The binder covered a mostly helical surface of its target, a protein from Cytophagales annotated as a viral A-type inclusion protein. Several methionines formed a nonpolar patch there, bordered by charged side chains and a short loop, and a hydrophobic helix near the amino terminus extended the site.

Target sequence: MKYLTVMIVALMAAACSPKKQQTEEKPPADLKTQVMAVHDEVMPKMGELRTTQKELLAMADSSATDSVMAAKYQELATQIELANESMMDWMRKFNPNFEGSEEEVKAYLQDQLKGIKKVSDDMNNSLKAGREALED

The starting design, an 86-residue helical minibinder, had this sequence: EIAKELVKFFLLYPGDPSEKYADFFYQLFVENLDDPDRLQETFDIIFIMAKVFYRRYKKNKNEENLKYAKRLVRYAKFIHFLLEDN

Predicted starting complex, target first:
Amino acid sequence: MKYLTVMIVALMAAACSPKKQQTEEKPPADLKTQVMAVHDEVMPKMGELRTTQKELLAMADSSATDSVMAAKYQELATQIELANESMMDWMRKFNPNFEGSEEEVKAYLQDQLKGIKKVSDDMNNSLKAGREALED
Amino acid sequence: EIAKELVKFFLLYPGDPSEKYADFFYQLFVENLDDPDRLQETFDIIFIMAKVFYRRYKKNKNEENLKYAKRLVRYAKFIHFLLEDN
Repeated sequence: MKYLTVMIVALMAAACSPKKQQTEEKPPADLKTQVMAVHDEVMPKMGELRTTQKELLAMADSSATDSVMAAKYQELATQIELANESMMDWMRKFNPNFEGSEEEVKAYLQDQLKGIKKVSDDMNNSLKAGREALED
Repeated sequence: EIAKELVKFFLLYPGDPSEKYADFFYQLFVENLDDPDRLQETFDIIFIMAKVFYRRYKKNKNEENLKYAKRLVRYAKFIHFLLEDN
């Protein structure tokens, strides 16, 4: 497959650049570790969010005679969709190789940490609310 | 095949730029989430590299390699979910 061939060539070129360790340790390595720790903890929940969203939409459909409950299920499903989209968007925009002065890299990582914490909160809160509604 | 050559190449270059490789596979993961035709190939590559990071951890006891192996396993699990959700 052409894709695999291109990936191998790119990886081999990167591996032949032993000087990457000479950028050695970046002062904000603690910040990047924190950013990725938040991401790594909540990203696996995306599947559970999608399953919960499907269940909420099914409940909305089966509540056709109770428009208040149907709307509640749809709103909860919407909040889950927005949370999953925010993680996808964050991942697409995050640059783990962001370059700049020490202050620029620090500022970037602080902003990204704030962003991924918001994504994490939205994912956890929407999942909890959706699951509680389904248990009623 | 190509995935096996990737593993051999990584093992033959024992320097430890592990973060750079982990960042590369993060980008690979992200770039291919929107392409269902590439999901299986992306899973295969990431899963193999997770095993490579784990083997390096077992050899050198550097916990960063364990961290990276766990990260890649989580990406592979999400890709697997996407493959089954289709």

Its second and fourth helices made most of the contacts. Each candidate carried one or more substitutions and was compared with the incumbent, the best design up to that point. All structures and changes in binding described here came from a computational model's assessment of predicted interfaces, not from measurement.

The first candidate, D85T, altered the end of the binder's fourth helix, where Asp85 formed a salt bridge with the target's Lys54. Predicted affinity decreased sharply. The binder could no longer be placed reliably on the target. Threonine has no charge to pair with lysine, so loss of that attraction was a plausible cause.

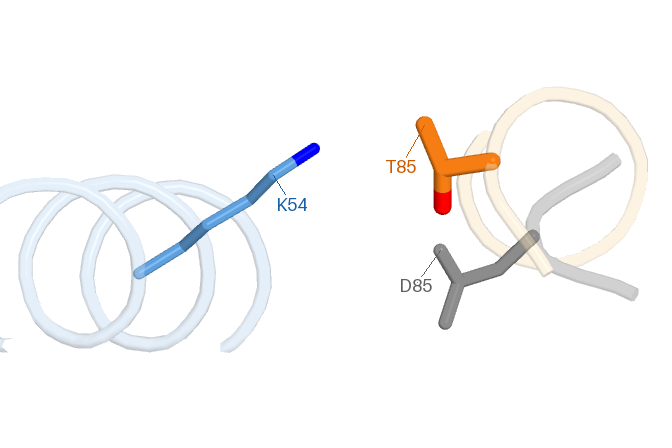
D85T beside the target's Lys54, with the old side chain in gray, the new one in orange and the target residue in blue. Only one of the repeated predictions is pictured each time, with dashes for its possible hydrogen bonds; the text follows the consensus of the predictions, so the two can differ.

D34V+E41K replaced two acidic binder residues: Asp34, in a loop, paired with the target's Arg92, while Glu41, on the third helix, only grazed the target's Met1. This candidate was predicted to bind far worse, and its position on the target was uncertain. Valine cannot form the salt bridge, and both substitutions made the binder more positive, but their effects could not be separated.

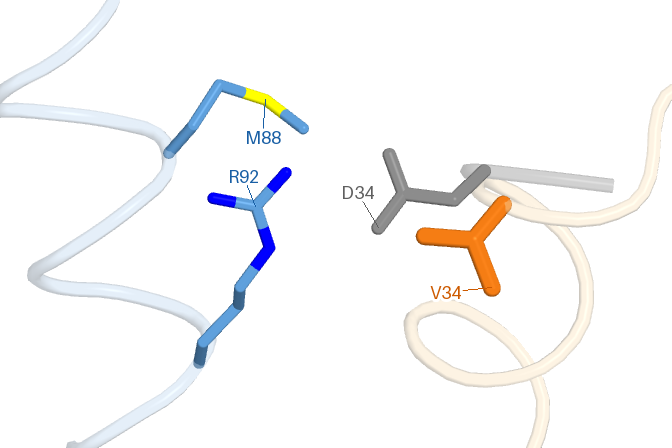
D34V, superimposed on the incumbent's pose, near the target's Met88 and Arg92.

In F78H, the residue exchanged was the binder's Phe78, whose ring lay against the target's Met43 and Met46. A large decrease in predicted affinity followed, with no dependable model of the complex. Histidine is smaller and more polar than phenylalanine, and probably made a poor partner for the methionines.

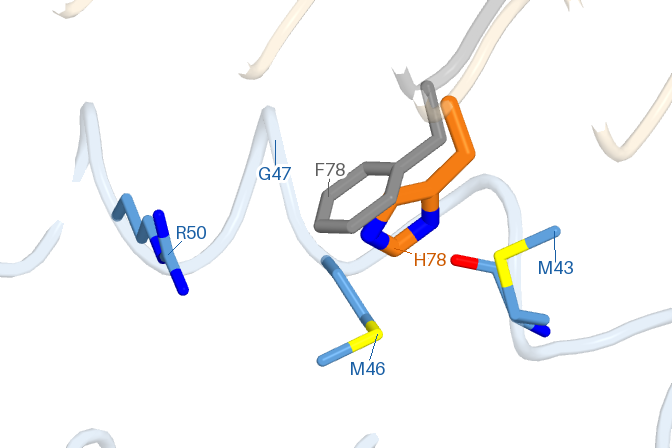
F78H, overlaid on the incumbent's pose, with the target's Met43, Met46, Gly47 and Arg50.

Asp23, on the binder's second helix, formed a salt bridge with the target's Lys32 and rested against its Pro96. With D23G, the design was predicted to bind worse. The binder shifted, and glycine only brushed Pro96 and Asn97 of the target loop. The missing charge pair was a likely cause, perhaps compounded by glycine's tendency to loosen helices.

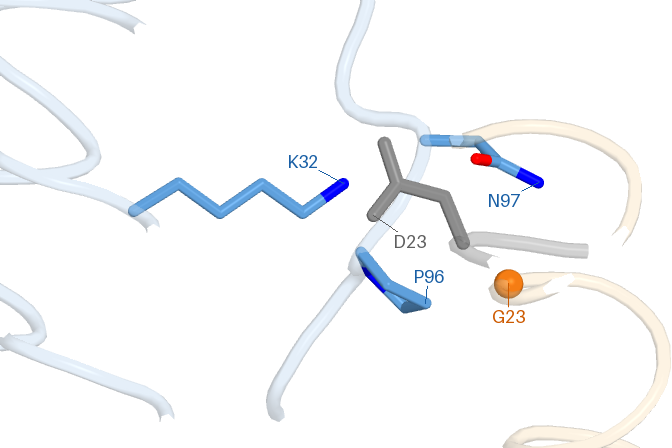
D23G with the target's Lys32, Pro96 and Asn97.

D23N exchanged the same aspartate, the partner of the target's Lys32 and Pro96, for its neutral amide. Predicted affinity decreased again. In a shifted pose, Asn23 kept the Pro96 contact and hydrogen-bonded to the target's Asn97. Because asparagine nearly preserves the shape of aspartate, the result suggested that the new hydrogen bond did not make up for the salt bridge.

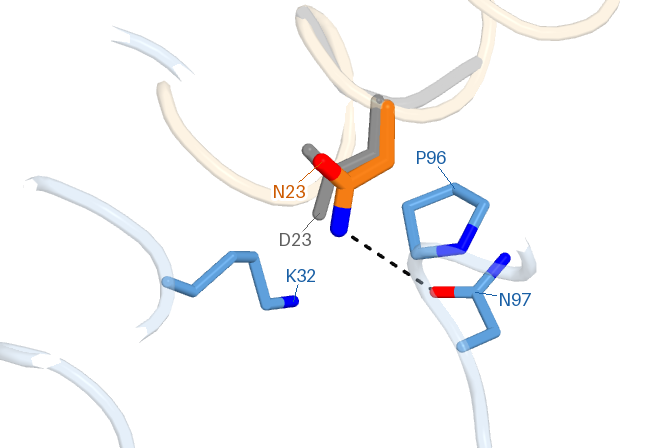
D23N near the target's Lys32, Pro96 and Asn97, with the earlier binder aligned to the new pose.

L6I+R71K combined two substitutions. The binder's Leu6 touched the target's Ile8, while its Arg71 lay along the target's Met36 and Asp40 and formed a salt bridge with the latter. The candidate was predicted to bind worse. Ile6 had no lasting contact, and Lys71 kept only the salt bridge. As the binder moved, its Val30 and Tyr75 also parted from the target's Arg92 and His39, respectively. Reduced packing at either substituted position could have contributed.

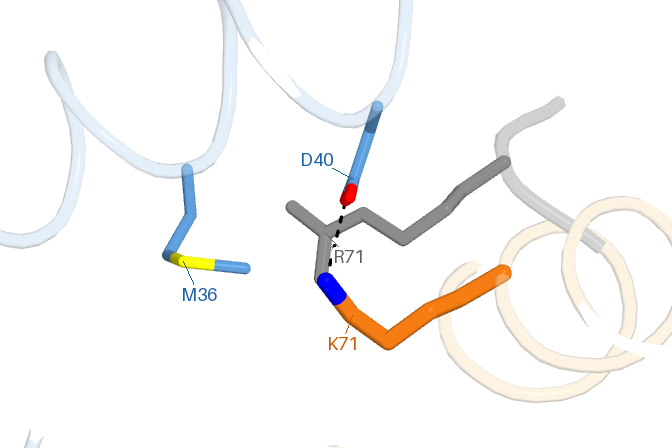
The R71K substitution of L6I+R71K, with the target's Met36 and Asp40.

The binder's Tyr26 sat among the target's Met36, Met91, Phe94 and Pro96 and hydrogen-bonded to the backbone of Met91. When Y26Q was introduced, predicted affinity decreased steeply, and no reliable bound arrangement emerged. Glutamine can form hydrogen bonds, but presumably could not replace a broad ring in such nonpolar surroundings.

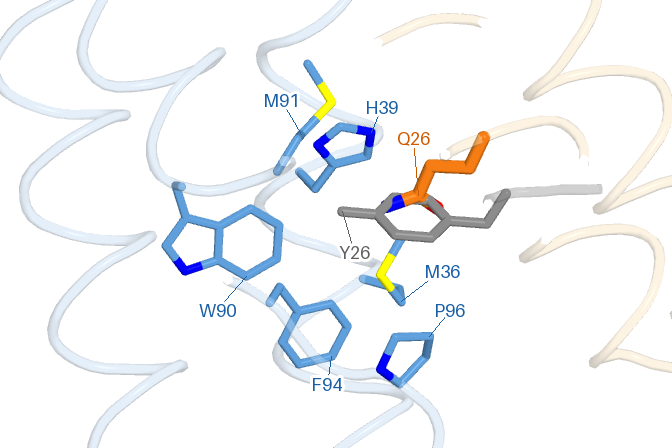
Y26Q among target residues including Met36, Met91, Phe94 and Pro96.

R71K was then tested alone, at the arginine that spanned the target's Met36 and Asp40. It too was predicted to bind worse. Lysine again kept the salt bridge without the packing. The shifted binder gained contacts with the target's Met91 and Asn97, but lost others with Arg92 and His39, along with a hydrogen bond from its own Arg74 to the Asp40 backbone. Positive charge alone was apparently insufficient, and arginine's reach and flat guanidinium group may have helped seat the helix.

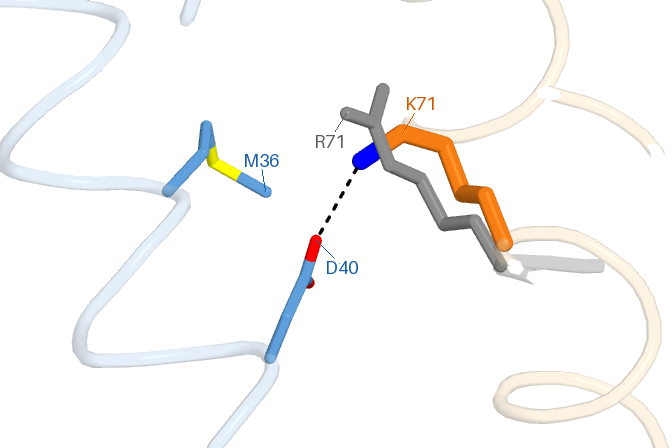
R71K beside the target's Met36 and Asp40, with the earlier binder aligned to the new pose.

K67H changed a lysine on the binder's fourth helix that made only glancing contact with the target's Thr33. The decrease in predicted affinity was large, and the complex could not be modelled with confidence. So slight an original contact did not explain the result.

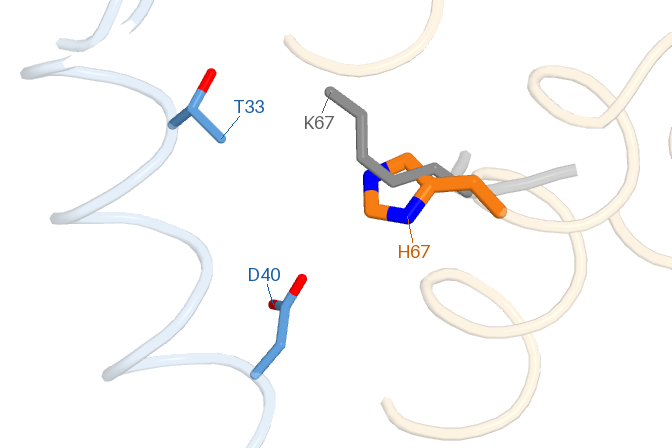
K67H with the target's Thr33 and Asp40.

D23E kept the charge of the binder's Asp23, which faced the target's Lys32 and Pro96, and added one methylene group. The candidate was predicted to bind far worse, with no trustworthy placement. Together with the glycine and asparagine results, this suggested that the position needed both a negative charge and aspartate's short reach.

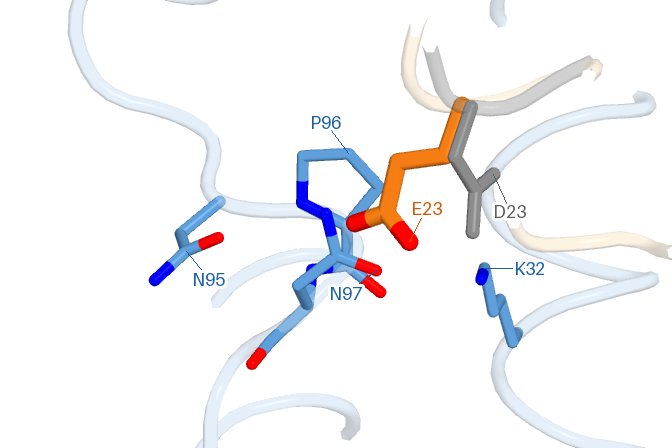
D23E, superimposed on the incumbent's pose, with the target's Lys32, Asn95, Pro96 and Asn97.

E31A shortened a glutamate on the binder's second helix that had no persistent contact with the target. Predicted affinity increased, and this candidate became the incumbent. Ala31 did not engage the target either, but the pose changed: the binder's Phe29 reached the target's Met91, while its Glu19 ceased to lie against the target's Lys32. The benefit was probably indirect, perhaps because alanine favors helices and let this one settle differently.

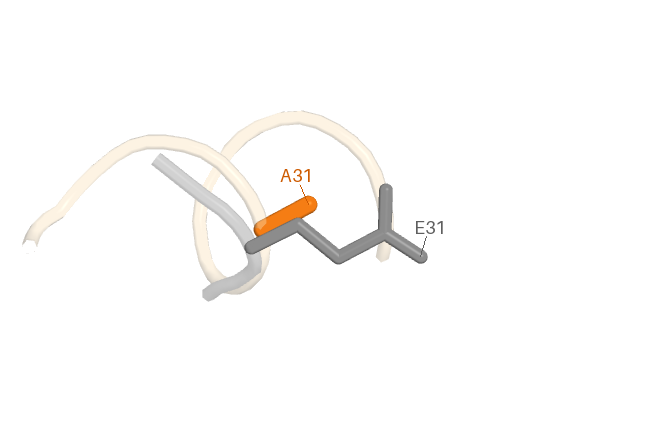
E31A, with the earlier binder aligned to the new pose and no target residue near enough to be drawn.

On the E31A background, K70S replaced the binder's Lys70, a fourth-helix residue without a regular partner on the target. This candidate was predicted to bind far worse. Ser70 merely skimmed the target's Ala15, and the contacts offered no explanation for so large a loss.

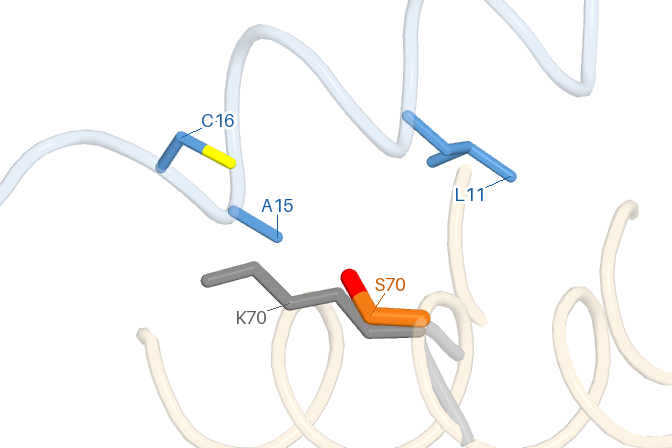
K70S with the target's Leu11, Ala15 and Cys16.

K70H+Y75F changed that lysine together with the binder's Tyr75, which in the incumbent touched the target's His39 and Met43 and hydrogen-bonded to His39. Predicted affinity decreased greatly, leaving the binding geometry unresolved. Phenylalanine lacks the hydroxyl for that bond, but position 70 had already proved sensitive, so either substitution might have been responsible.

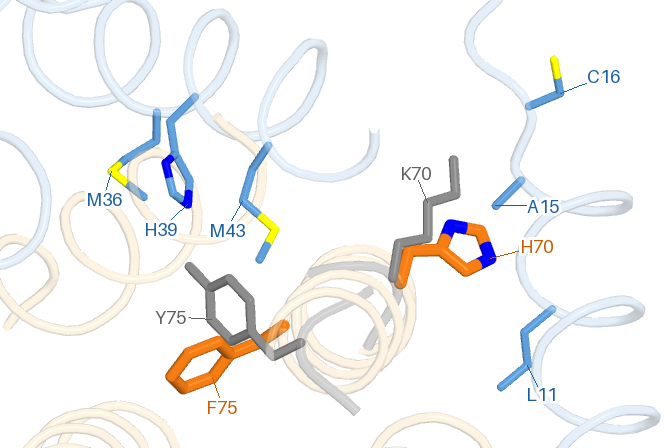
K70H+Y75F, overlaid on the incumbent's pose, with target residues including Ala15, His39 and Met43.

R71V+Y75V placed valines on neighboring turns of the fourth helix, where Arg71 had met the target's Met36 and Asp40, and Tyr75 the target's His39 and Met43. The resulting design was predicted to bind much worse and found no well-defined position. Valine is short, uncharged and only a modest helix former, so it probably could not sustain either set of interactions, although the share of each substitution was unknown.

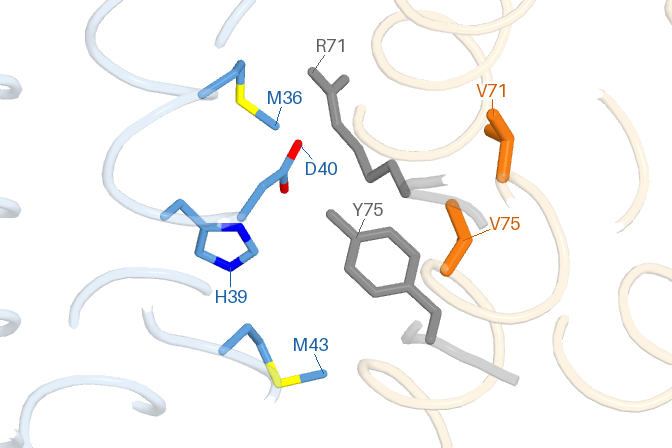
R71V+Y75V facing the target's Met36, His39, Asp40 and Met43.

A50S added a hydroxyl to the binder's Ala50, a third-helix residue with no sustained target contact. The candidate was predicted to bind better and took over as incumbent, carrying E31A with it. Ser50 also stayed out of the interface, but Glu41 and Ile45 of the same helix now rested against the target's Leu4. A small adjustment of that helix may have been responsible, though how serine would cause it was unclear.

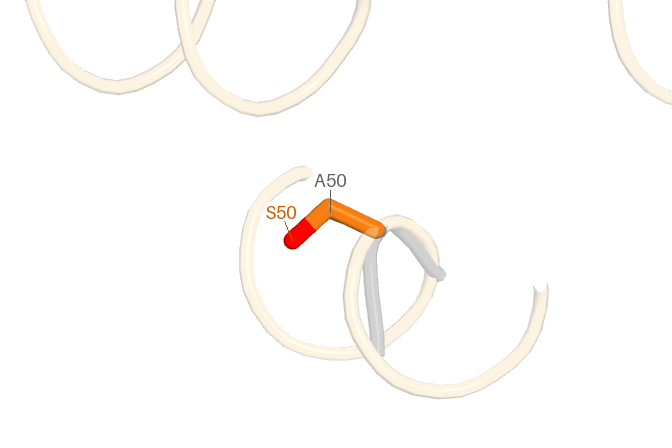
A50S, with the earlier binder aligned to the new pose and no target residue within drawing range.

Y26F removed the hydroxyl from the binder's Tyr26, which hydrogen-bonded to the target's Met91 backbone while its ring touched Met36, Met91, Phe94 and Pro96. Predicted affinity decreased. Phe26 kept the ring contacts but lost the hydrogen bond. The binder moved, restoring contact between its Glu19 and the target's Lys32, while its Ile45 left the target's Leu4 and its Arg74 lost the bond to the Asp40 backbone. Considered alongside Y26Q, this suggested that the ring supplied packing and the hydroxyl helped fix its position.

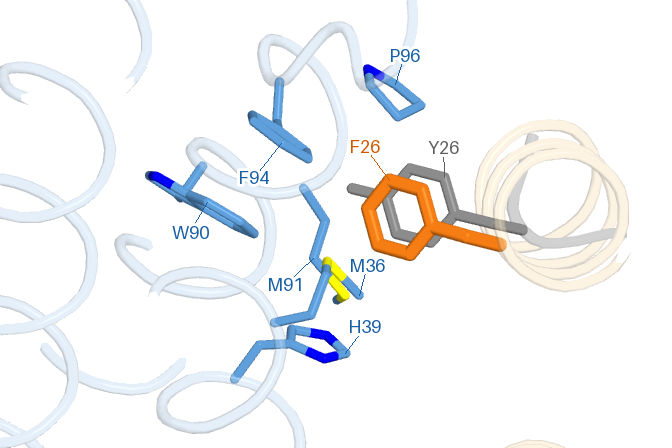
Y26F among target residues including Met36, Met91, Phe94 and Pro96.

R74A+F78Y altered two residues on the binder's fourth helix. Arg74 hydrogen-bonded to the backbone of the target's Asp40 and touched its Pro44, while Phe78 lay on the target's Met43 and Met46. Predicted affinity increased, making this the incumbent. Ala74 fitted against Met43 and Pro44, and Tyr78 kept the methionine contacts while reaching the target's Arg50 and Met88. The binder's Tyr75 also gained contact with the target's Met91. Broader packing plausibly outweighed the lost hydrogen bond, and tyrosine, unlike histidine, preserved the six-membered ring. Neither substitution was tested alone, so the gain belonged to the pair.

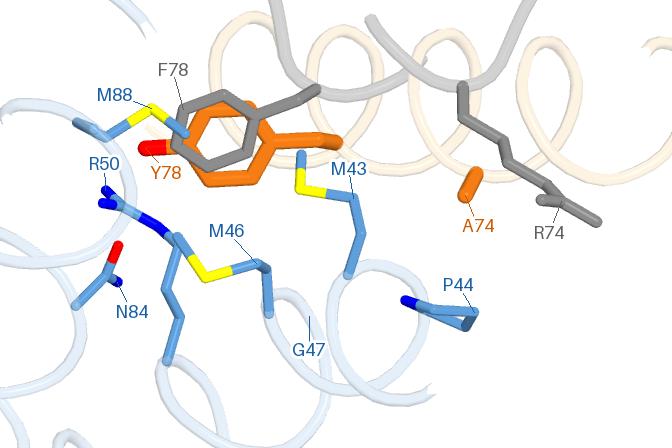
R74A+F78Y with target residues including Met43, Pro44, Met46, Arg50 and Met88.

The best design overall carried E31A+A50S+R74A+F78Y. It was predicted to bind far better than the starting design, and its interface was modelled with confidence.

Final sequence: EIAKELVKFFLLYPGDPSEKYADFFYQLFVANLDDPDRLQETFDIIFIMSKVFYRRYKKNKNEENLKYAKRLVAYAKYIHFLLEDN

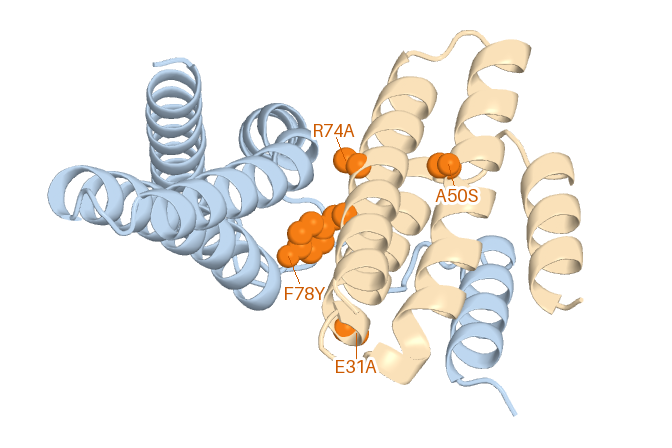
The whole final complex, with the target in pale blue, the binder in pale orange and the side chains that differ from the start as orange spheres.

The predictions favored a binder that covered the target's methionine patch with large aromatic side chains. Tyrosine at binder position 26 combined packing with a hydrogen bond to the target's Met91 backbone. Tyrosine at 75 engaged the target's His39, Met43 and Met91, although it was never varied alone. Tyrosine at 78, paired with a small alanine at 74, extended coverage from the target's Met43 and Pro44 to Arg50 and Met88. Nonpolar binder residues, including Leu6, Phe9, Phe24 and Ile45, lay against the target's amino-terminal helix.

Around this core, the predictions favored charges matched in both sign and length: aspartate at 23 for the target's Lys32 and arginine at 71 for its Asp40. Aspartate at 85 suited the target's Lys54 and Arg50, and, on less direct evidence, aspartate at 34 suited its Arg92. Away from the interface, alanine at 31 and serine at 50 were preferred, while the lysines at 67 and 70 were best retained for reasons the contacts did not reveal. The substitutions to avoid were those that traded a large ring for a smaller polar group, removed the anchoring hydroxyl at 26, neutralized a salt bridge, or kept a bridging charge while changing its reach.